# Side-chain changes in a minibinder against PhnH

The target is the phosphonate C-P lyase system protein PhnH from unclassified Bacillaceae.

Target sequence: MGLDRIHDIQAIYREVLDAMARPGSIHSIEAQASKEEVISGCYVGTLALAKTLIDTEVTYYLPVAHAELNQLFYQHTHAKQAELREADFLFILRQGNDGELRESLLNAKRGTLTDPHQSATIIVEVDQLFSKGDLLLSGPGIETEVEIAIHGSEEWLEVRAEVNSEYPLGIDLIFIDANQQIVCIPRTTQMKRRVVE

Starting minibinder sequence: MSEEIIELLKELIELMILGLKIILFLIDNLPKKAKEVKDNPEAIKKIKKEFVLQMEIVLKFFIRLLKKIIKEIEEAME

In silico complex, binder last:
């Protein structure tokens, strides 16, 4: 049983909107994503996000190792695949090679000074998201400070800071875990790792 | 007028309500951040620039969803 095109896609998109407006908040798309068949190569939530976020008006990038999944993405979205440097959406999967997130952050398009929204959004599969942990977030959409933890990702914090260093250019991130929870971290969110005393 | 079109119009209205709620949330968030820097003029200017950029990022996704719903309405009217 797949997603109901009108209702489930809109519900997932609204979760993404709210998560992007409230960086660091954890949102669940499990209710909608659980309707997808379990497939090899990515989480059902990642497939649900792809069906929601990409279509014929945008491009996407999947690392080469995921050829079977690439065909599935095209069948459901009709979106064009693009090179890493040009893609609107990049998908970094749990079964990827080390360094793919770092490479994507360093090379994805960051927008332009006049059109900063012509930037890439990177969807990253991780093991689990927690609403408490060693990552401290602040900035627009956050009242004071929010704590999270992200388990099962390569190191990305320092590279992200460099990539987002020239206002208004940058990259926005969506993390999704094995339980179909998401968290959004737009380029405007200030992040630091808690200092252990 | 089909039930499908009526449902799509309701979804459009709900999206507009969500957009307004997000805008109000960000508007309420900005004065709180300004108070944290004790109304320092240069710090406030930086905060405003970050809020404008954040709104642009959120609007990017909002506009895309709006276009998807409008496209579904157009297809339903054919």
């Amino acid at each position: 049983m797949g997603l109901d095109r009108i209702h489930d896609i809109q519900a997932i998109y609204r979760e993404v909107l709210d998560a992007m407006a409230r960086p660091g908040s954890i949102h669940s798309i499990e209710a909608q994503a659980s309707k997808e068949e379990v497939i090899s190569g990515c989480y059902v939530g990642t497939l649900a996000l792809a069906k929601t976020l990409i279509d014929t008006e945008v491009t996407y990038y999947l690392p080469v190792a995921h050829a079977e999944l690439n065909q599935l993405f095209y069948q459901h979205t009709h979106a064009k695949q693009a090179e890493l440097r040009e893609a609107d959406f990049l998908f970094i999967l749990r079964q990827g090679n080390d360094g793919e997130l770092r490479e994507s952050l360093l090379n994805a398009k960051r927008g332009t000074l006049t059109d900063p929204h012509q930037s890439a959004t990177i969807i990253v599969e991780v093991d689990q998201l927690f609403s408490k942990g060693d990552l401290l977030l602040s900035g627009p959409g956050i009242e004071t400070e929010v704590e999270i933890a992200i388990h099962g990702s390569e190191e990305w914090l320092e590279v992200r800071a460099e990539v987002n260093s020239e206002y208004p250019l940058g990259i926005d991130l969506i993390f999704i875990d094995a339980n179909q929870q998401i968290v959004c971290i737009p380029r405007t969110t200030q992040m630091k790792r808690r200092v252990v005393e | 007028m089909s039930e499908e079109i009526i449902e799509l119009l309701k979804e459009l209205i709900e999206l507009m309500i969500l957009g307004l709620k997000i805008i109000l949330f960000l508007i309420d968030n900005l004065p709180k951040k300004a108070k944290e820097v004790k109304d320092n003029p240069e710090a406030i200017k930086k905060i405003k620039k970050e809020f404008v950029l954040q709104m642009e990022i959120v609007l990017k996704f909002f506009i895309r969803l709006l276009k998807k719903i409008i496209k579904e309405i157009e297809e339903a009217m054919e």

All structures and binding effects described here are computed, and none has been measured.

## Round 1: I69D/E72D

I69D/E72D leaves predicted binding about the same. In the binder's second helix, Asp69 hydrogen-bonds to target Gln10, which isoleucine simply rested against. Asp72 forms a salt bridge with target Arg5, which glutamate only grazed. These polar pairings may merely repay the cost of shedding water, and the starting sequence remains the working design.

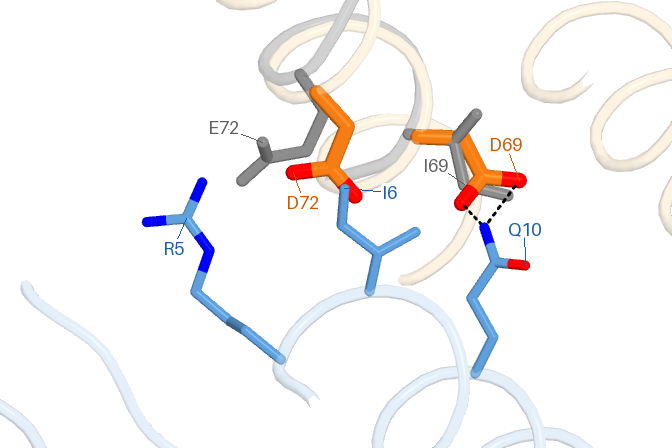
I69D and E72D beside target Arg5, Ile6 and Gln10, with old side chains in gray, new ones in orange and target residues in blue. Throughout, dashed lines are the polar contacts of just the one model drawn; only those that persist from model to model count as bonds in the text.

## Round 2: E14K/L65Q

E14K/L65Q is predicted to improve binding and becomes the working design. In the second helix, Gln65 retains leucine's contact with target Tyr13, while its amide adds a hydrogen bond to target Gln10. In the first helix, Lys14 replaces a salt bridge to target Arg14 with a close approach of like charges, which would ordinarily be unfavorable. Binder Glu4 also gains a salt bridge to target Arg5. The new hydrogen bond is a plausible source of the gain, but neither change is tested alone.

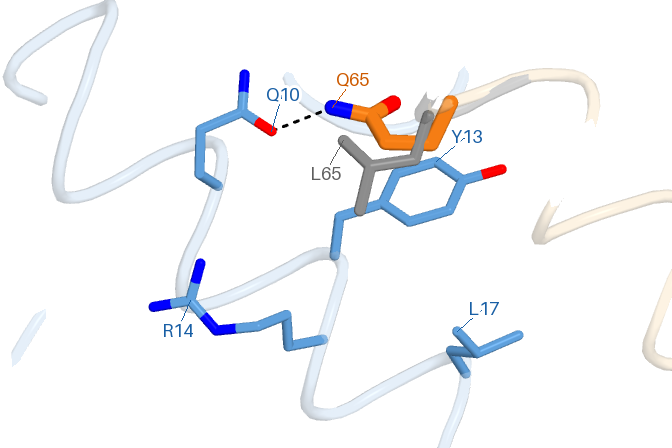
L65Q with target Gln10, Tyr13, Arg14 and Leu17.

## Round 3: K49R/I69L

With K49R/I69L, predicted binding is essentially unchanged. Both changes are conservative and lie in the second helix. Arg49 lies against target Tyr167 and hydrogen-bonds to it through the binder backbone, as lysine did, and Leu69 takes over isoleucine's contact with target Gln10. A backbone bond need not depend on the side chain, which may explain the tolerance at position 49. The pair is not retained.

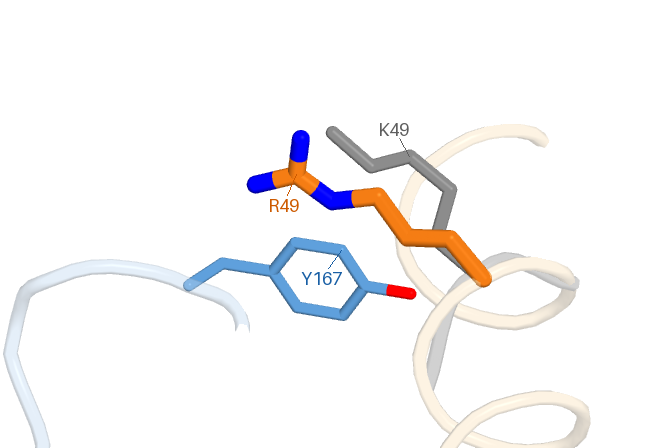
K49R next to target Tyr167.

## Round 4: L18K/F51H

L18K/F51H has no clear effect on predicted binding. In the first helix, Leu18 touches target Arg14, Leu17 and Asp18; lysine gives up the Leu17 contact but forms a salt bridge with Asp18, perhaps an even exchange. In the second helix, His51 sits against target Pro140 just as phenylalanine did. The working design stays as it is.

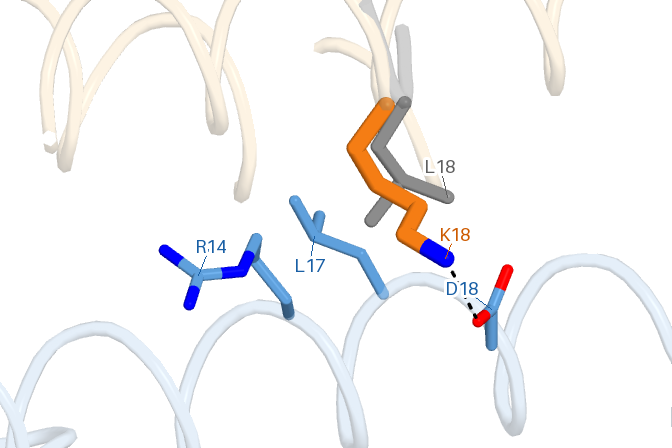
L18K among target Arg14, Leu17 and Asp18.

## Round 5: L8Y/Q65L

Predicted binding is weaker with L8Y/Q65L, and the pair is discarded. The larger Tyr8, in the first helix, keeps the contact with target Ile6 and extends to target Leu3. Restoring leucine at position 65 preserves contact with target Tyr13 but removes the hydrogen bond to Gln10. Binder Glu4 and Glu7 also lose their polar links to target Arg5 and His7. The result is consistent with a benefit from Gln65, although the bulk of Tyr8 could also be responsible.

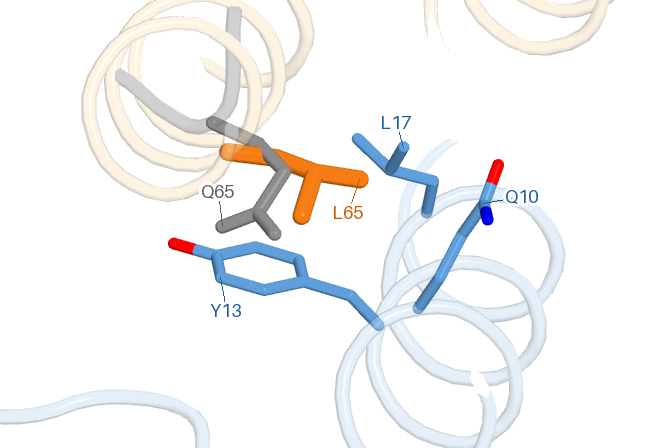
Q65L with target Gln10, Tyr13 and Leu17.

## Round 6: E56A/Q65E

E56A/Q65E is predicted to leave binding much as it was. In the second helix, Glu56 only brushes target Pro116, so alanine has little to lose. Glu65, similar in shape to glutamine, maintains both the hydrogen bond to target Gln10 and the contact with Tyr13. This suggests that hydrogen bonding matters more than charge at position 65. Neither change is carried forward.

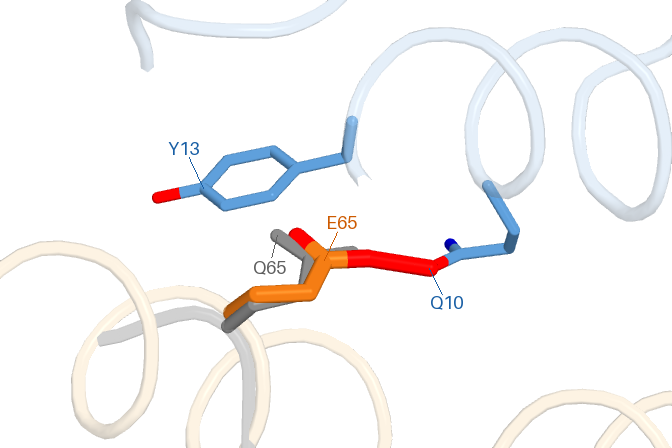
Q65E beside target Gln10 and Tyr13.

## Round 7: K33A/E36D

For K33A/E36D, predicted binding holds level. Binder Lys33, late in the first helix, touches target Gly139 and hydrogen-bonds to the backbone of Ile142 and Glu143; alanine does neither. The shorter Asp36 also loses glutamate's marginal contact with target Glu143 and Thr144. The lysine's bonds thus appear dispensable, or are offset by new contacts elsewhere, such as binder Glu50 against target Tyr167. The working design is unaltered.

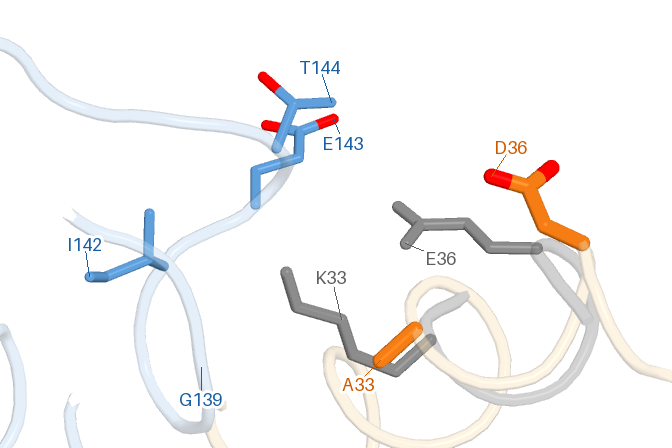
K33A and E36D near target Gly139, Ile142, Glu143 and Thr144.

## Round 8: K33H/F61L

Predicted binding is stronger with K33H/F61L, which becomes the working design. His33 retains the contact with target Gly139 and the bond to the Ile142 backbone, but loses the bond to Glu143. In the second helix, Leu61 keeps the contact with target Met20 and the hydrogen bond from the binder backbone to target Tyr13, while giving up phenylalanine's packing against Tyr13. Binder Glu56 now reaches target His117, though binder Ile57 and Lys60 lose contacts. A smaller hydrophobic residue may let the helix settle more comfortably, but the contacts do not explain the gain or assign it to either change.

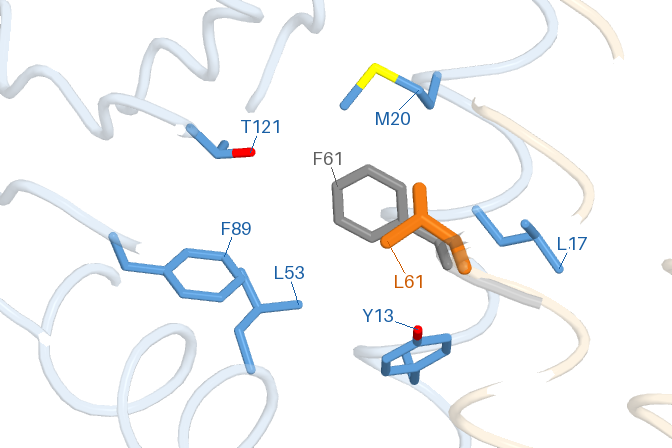
F61L among target Tyr13, Leu17, Met20, Leu53, Phe89 and Thr121.

## Round 9: E36P/K68L

E36P/K68L makes little difference to predicted binding and is not adopted. Pro36, in the first helix, loses a faint contact with target Thr144. In the second helix, Leu68 cannot reproduce lysine's salt bridge with target Asp55 and only skims that residue. The bridge seems expendable, possibly because binder Arg64 also pairs with Asp55.

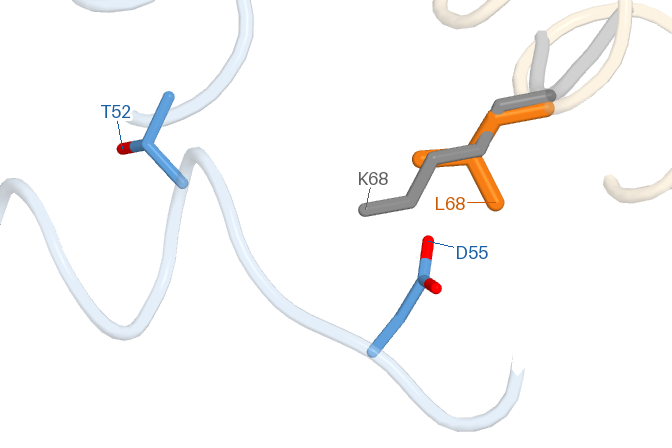
K68L near target Thr52 and Asp55.

## Round 10: L61E/F62Y

L61E/F62Y is predicted to impair binding, so the working design keeps Leu61 and Phe62. Glu61 lies against target Leu17 and Met20, and the backbone hydrogen bond to target Tyr13 disappears. Neighboring Tyr62 touches target Leu17 as phenylalanine did, while binder Gln65 loses its bond to target Gln10. Placing a carboxylate against hydrophobic side chains is a likely cost, although the added hydroxyl of Tyr62 may contribute.

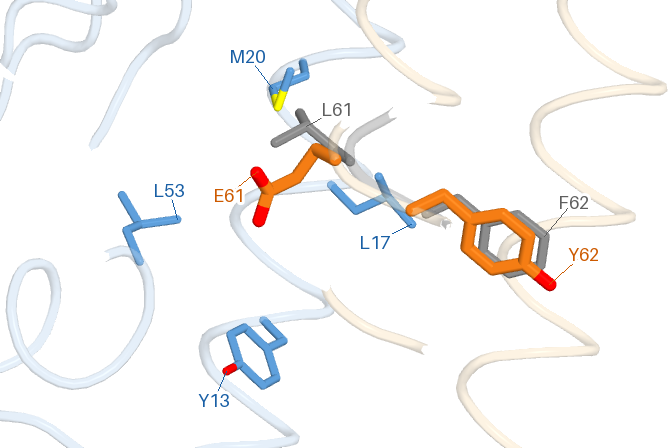
L61E and F62Y with target Tyr13, Leu17, Met20 and Leu53.

## Round 11: F51H/I69L

Combining F51H with I69L gives about the same predicted binding. In the second helix, His51 again substitutes for phenylalanine against target Pro140, and Leu69 for isoleucine against target Gln10. Binder Lys60 loses its bond to the backbone of target His117, with no evident net penalty. Both changed positions seem to accept chemically related side chains, and the pair is set aside.

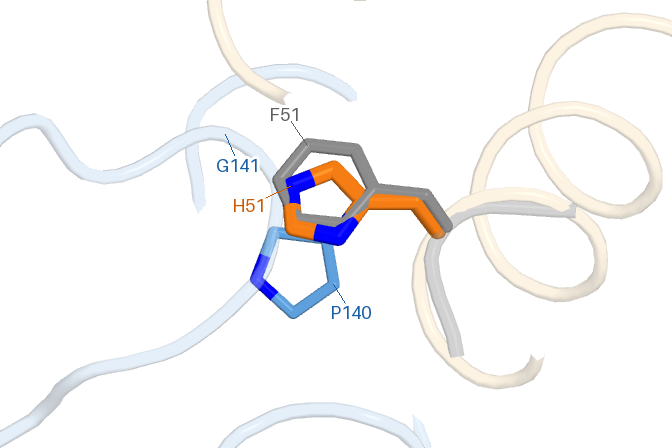
F51H beside target Pro140 and Gly141.

## Round 12: K49R/K71R

K49R/K71R neither strengthens nor weakens predicted binding appreciably. Arg49 once more preserves the interactions with target Tyr167. Further along the second helix, Arg71 reaches target Glu57 and forms a salt bridge where lysine had no lasting contact. A bridge at the rim of the interface may be worth little because water competes for both charges. The working design keeps both lysines.

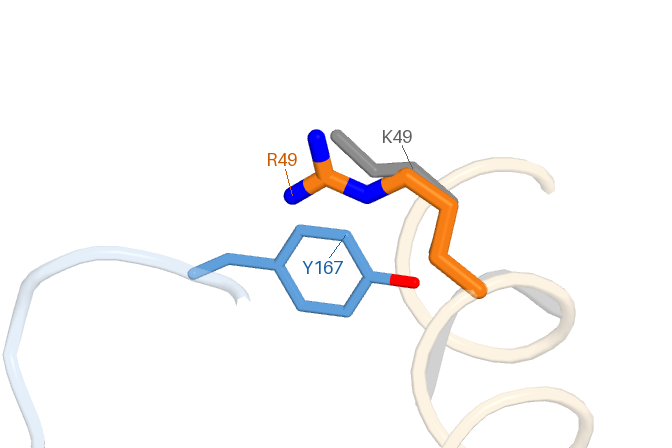
K49R against target Tyr167.

## Round 13: I27A/F51Y

After I27A/F51Y, predicted binding remains comparable. Position 27, in the first helix, makes no persistent contact with the target as either isoleucine or alanine. Tyr51 rests on target Pro140, as phenylalanine and histidine do, which suggests that different flat rings serve similarly against the proline. These changes are not kept.

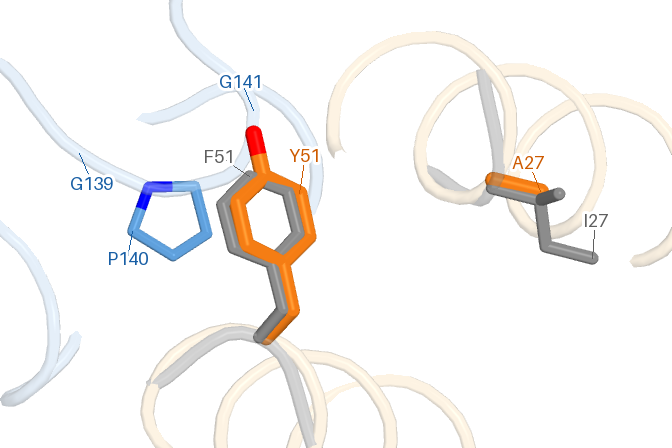
F51Y and I27A, shown with target Gly139, Pro140 and Gly141.

## Round 14: K14V/V58Y

K14V/V58Y is predicted to impair binding and is dropped. Val14 still touches target Arg14 and removes the pairing of like charges, which might be expected to help. In the second helix, the compact Val58 meets target Ala21, whereas tyrosine lies against target Leu17 instead. Binder Leu18 and Glu56 lose their contacts with target Asp18 and His117, respectively. The large ring may fit poorly between the two proteins, but valine's low helix propensity at position 14 could also matter.

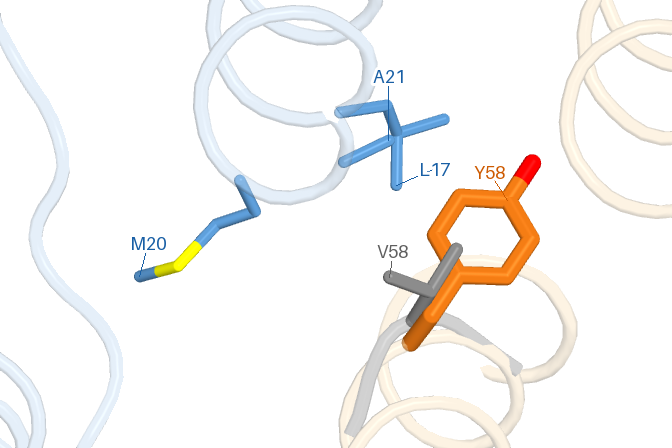
V58Y with target Leu17, Met20 and Ala21.

## Round 15: E50I/K60L

Predicted binding is about equal with and without E50I/K60L. In the second helix, Ile50 makes firmer contact with target Pro140 and Thr188, which glutamate only approached. Leu60 stays against target His117 but cannot form lysine's hydrogen bond to its backbone. The added packing may balance the lost bond, or both may be minor. The working design is retained.

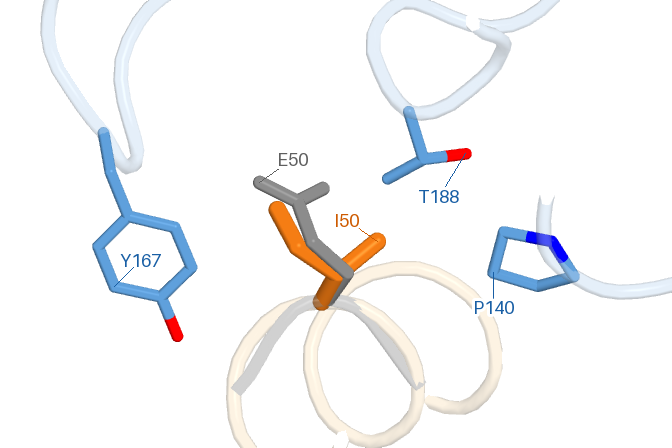
E50I near target Pro140, Tyr167 and Thr188.

## Round 16: N29D/E72H

N29D/E72H brings no appreciable shift in predicted binding and is not carried forward. In the first helix, Asn29 hydrogen-bonds to the backbone of target Gly141 and Ile142; aspartate, lacking the amide donor, keeps only the Gly141 bond. His72 gives up the salt bridge that Glu72 makes with target Arg5 in the working design. The bridges from binder Glu4 to target Arg5 and binder Lys32 to target Glu143 also disappear, suggesting that these peripheral pairings contribute little.

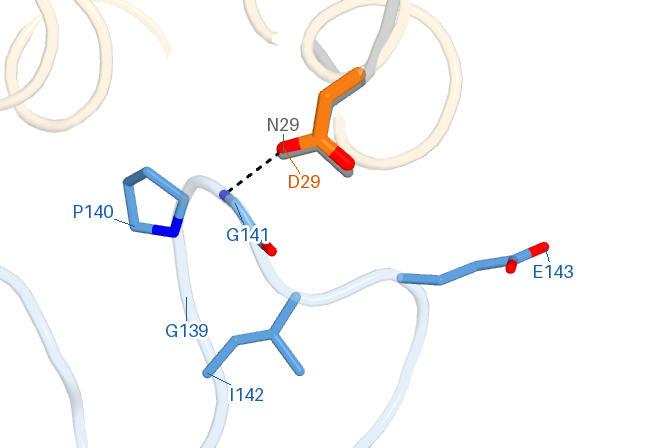
N29D beside the target loop from Gly139 to Glu143.

## The final design

The best design is that of round 8. It carries E14K/K33H/F61L/L65Q, has a confidently modelled interface and is predicted to bind more strongly than the starting sequence.

Final sequence: MSEEIIELLKELIKLMILGLKIILFLIDNLPKHAKEVKDNPEAIKKIKKEFVLQMEIVLKLFIRQLKKIIKEIEEAME

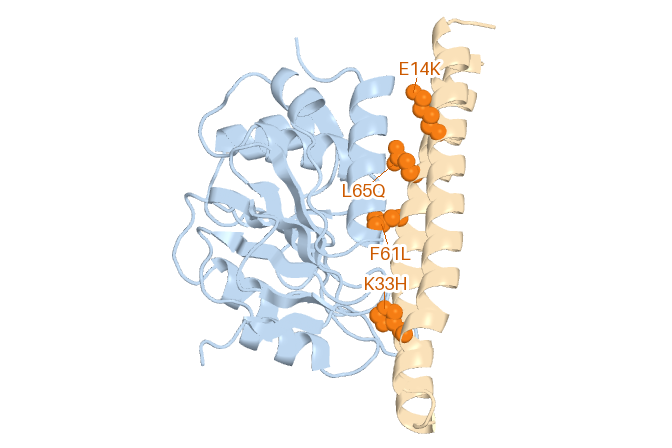
The final complex, with the target in pale blue, the binder in pale orange and the side chains that differ from the start as orange spheres.

## What the target wants from a binder

The predictions favor hydrophobic side chains of modest size against target Leu17, Met20 and Ala21. Binder Ile22, Ile57, Val58 and Leu61 supply these, supported by Phe62 and by Leu18, where lysine is also tolerated. At position 65, they favor glutamine or glutamate, which can touch target Tyr13 while hydrogen-bonding to Gln10. Because all changes come in pairs, these preferences are inferences.

Binder Leu53 and Gln54 anchor the modelled interface around target Tyr167 and Pro186 to Thr188, through hydrophobic packing and hydrogen bonding, respectively. Binder Phe25 meets target Arg22 and Gly141, and Arg64 pairs with target Asp55. None of these binder positions is varied, so their importance rests on the structure alone. Binder position 51 accepts phenylalanine, histidine or tyrosine against target Pro140, and position 49 accepts lysine or arginine against target Tyr167. The final design has lysine at 14 and histidine at 33, but neither is shown to be necessary.

The predictions argue for avoiding a charge at binder position 61, bulky rings at 8 and 58, and loss of the hydrogen bond at 65, although each is implicated together with another change. They give little reason to pursue extra salt bridges at the rim, where gains and losses alike tend to leave predicted binding much the same.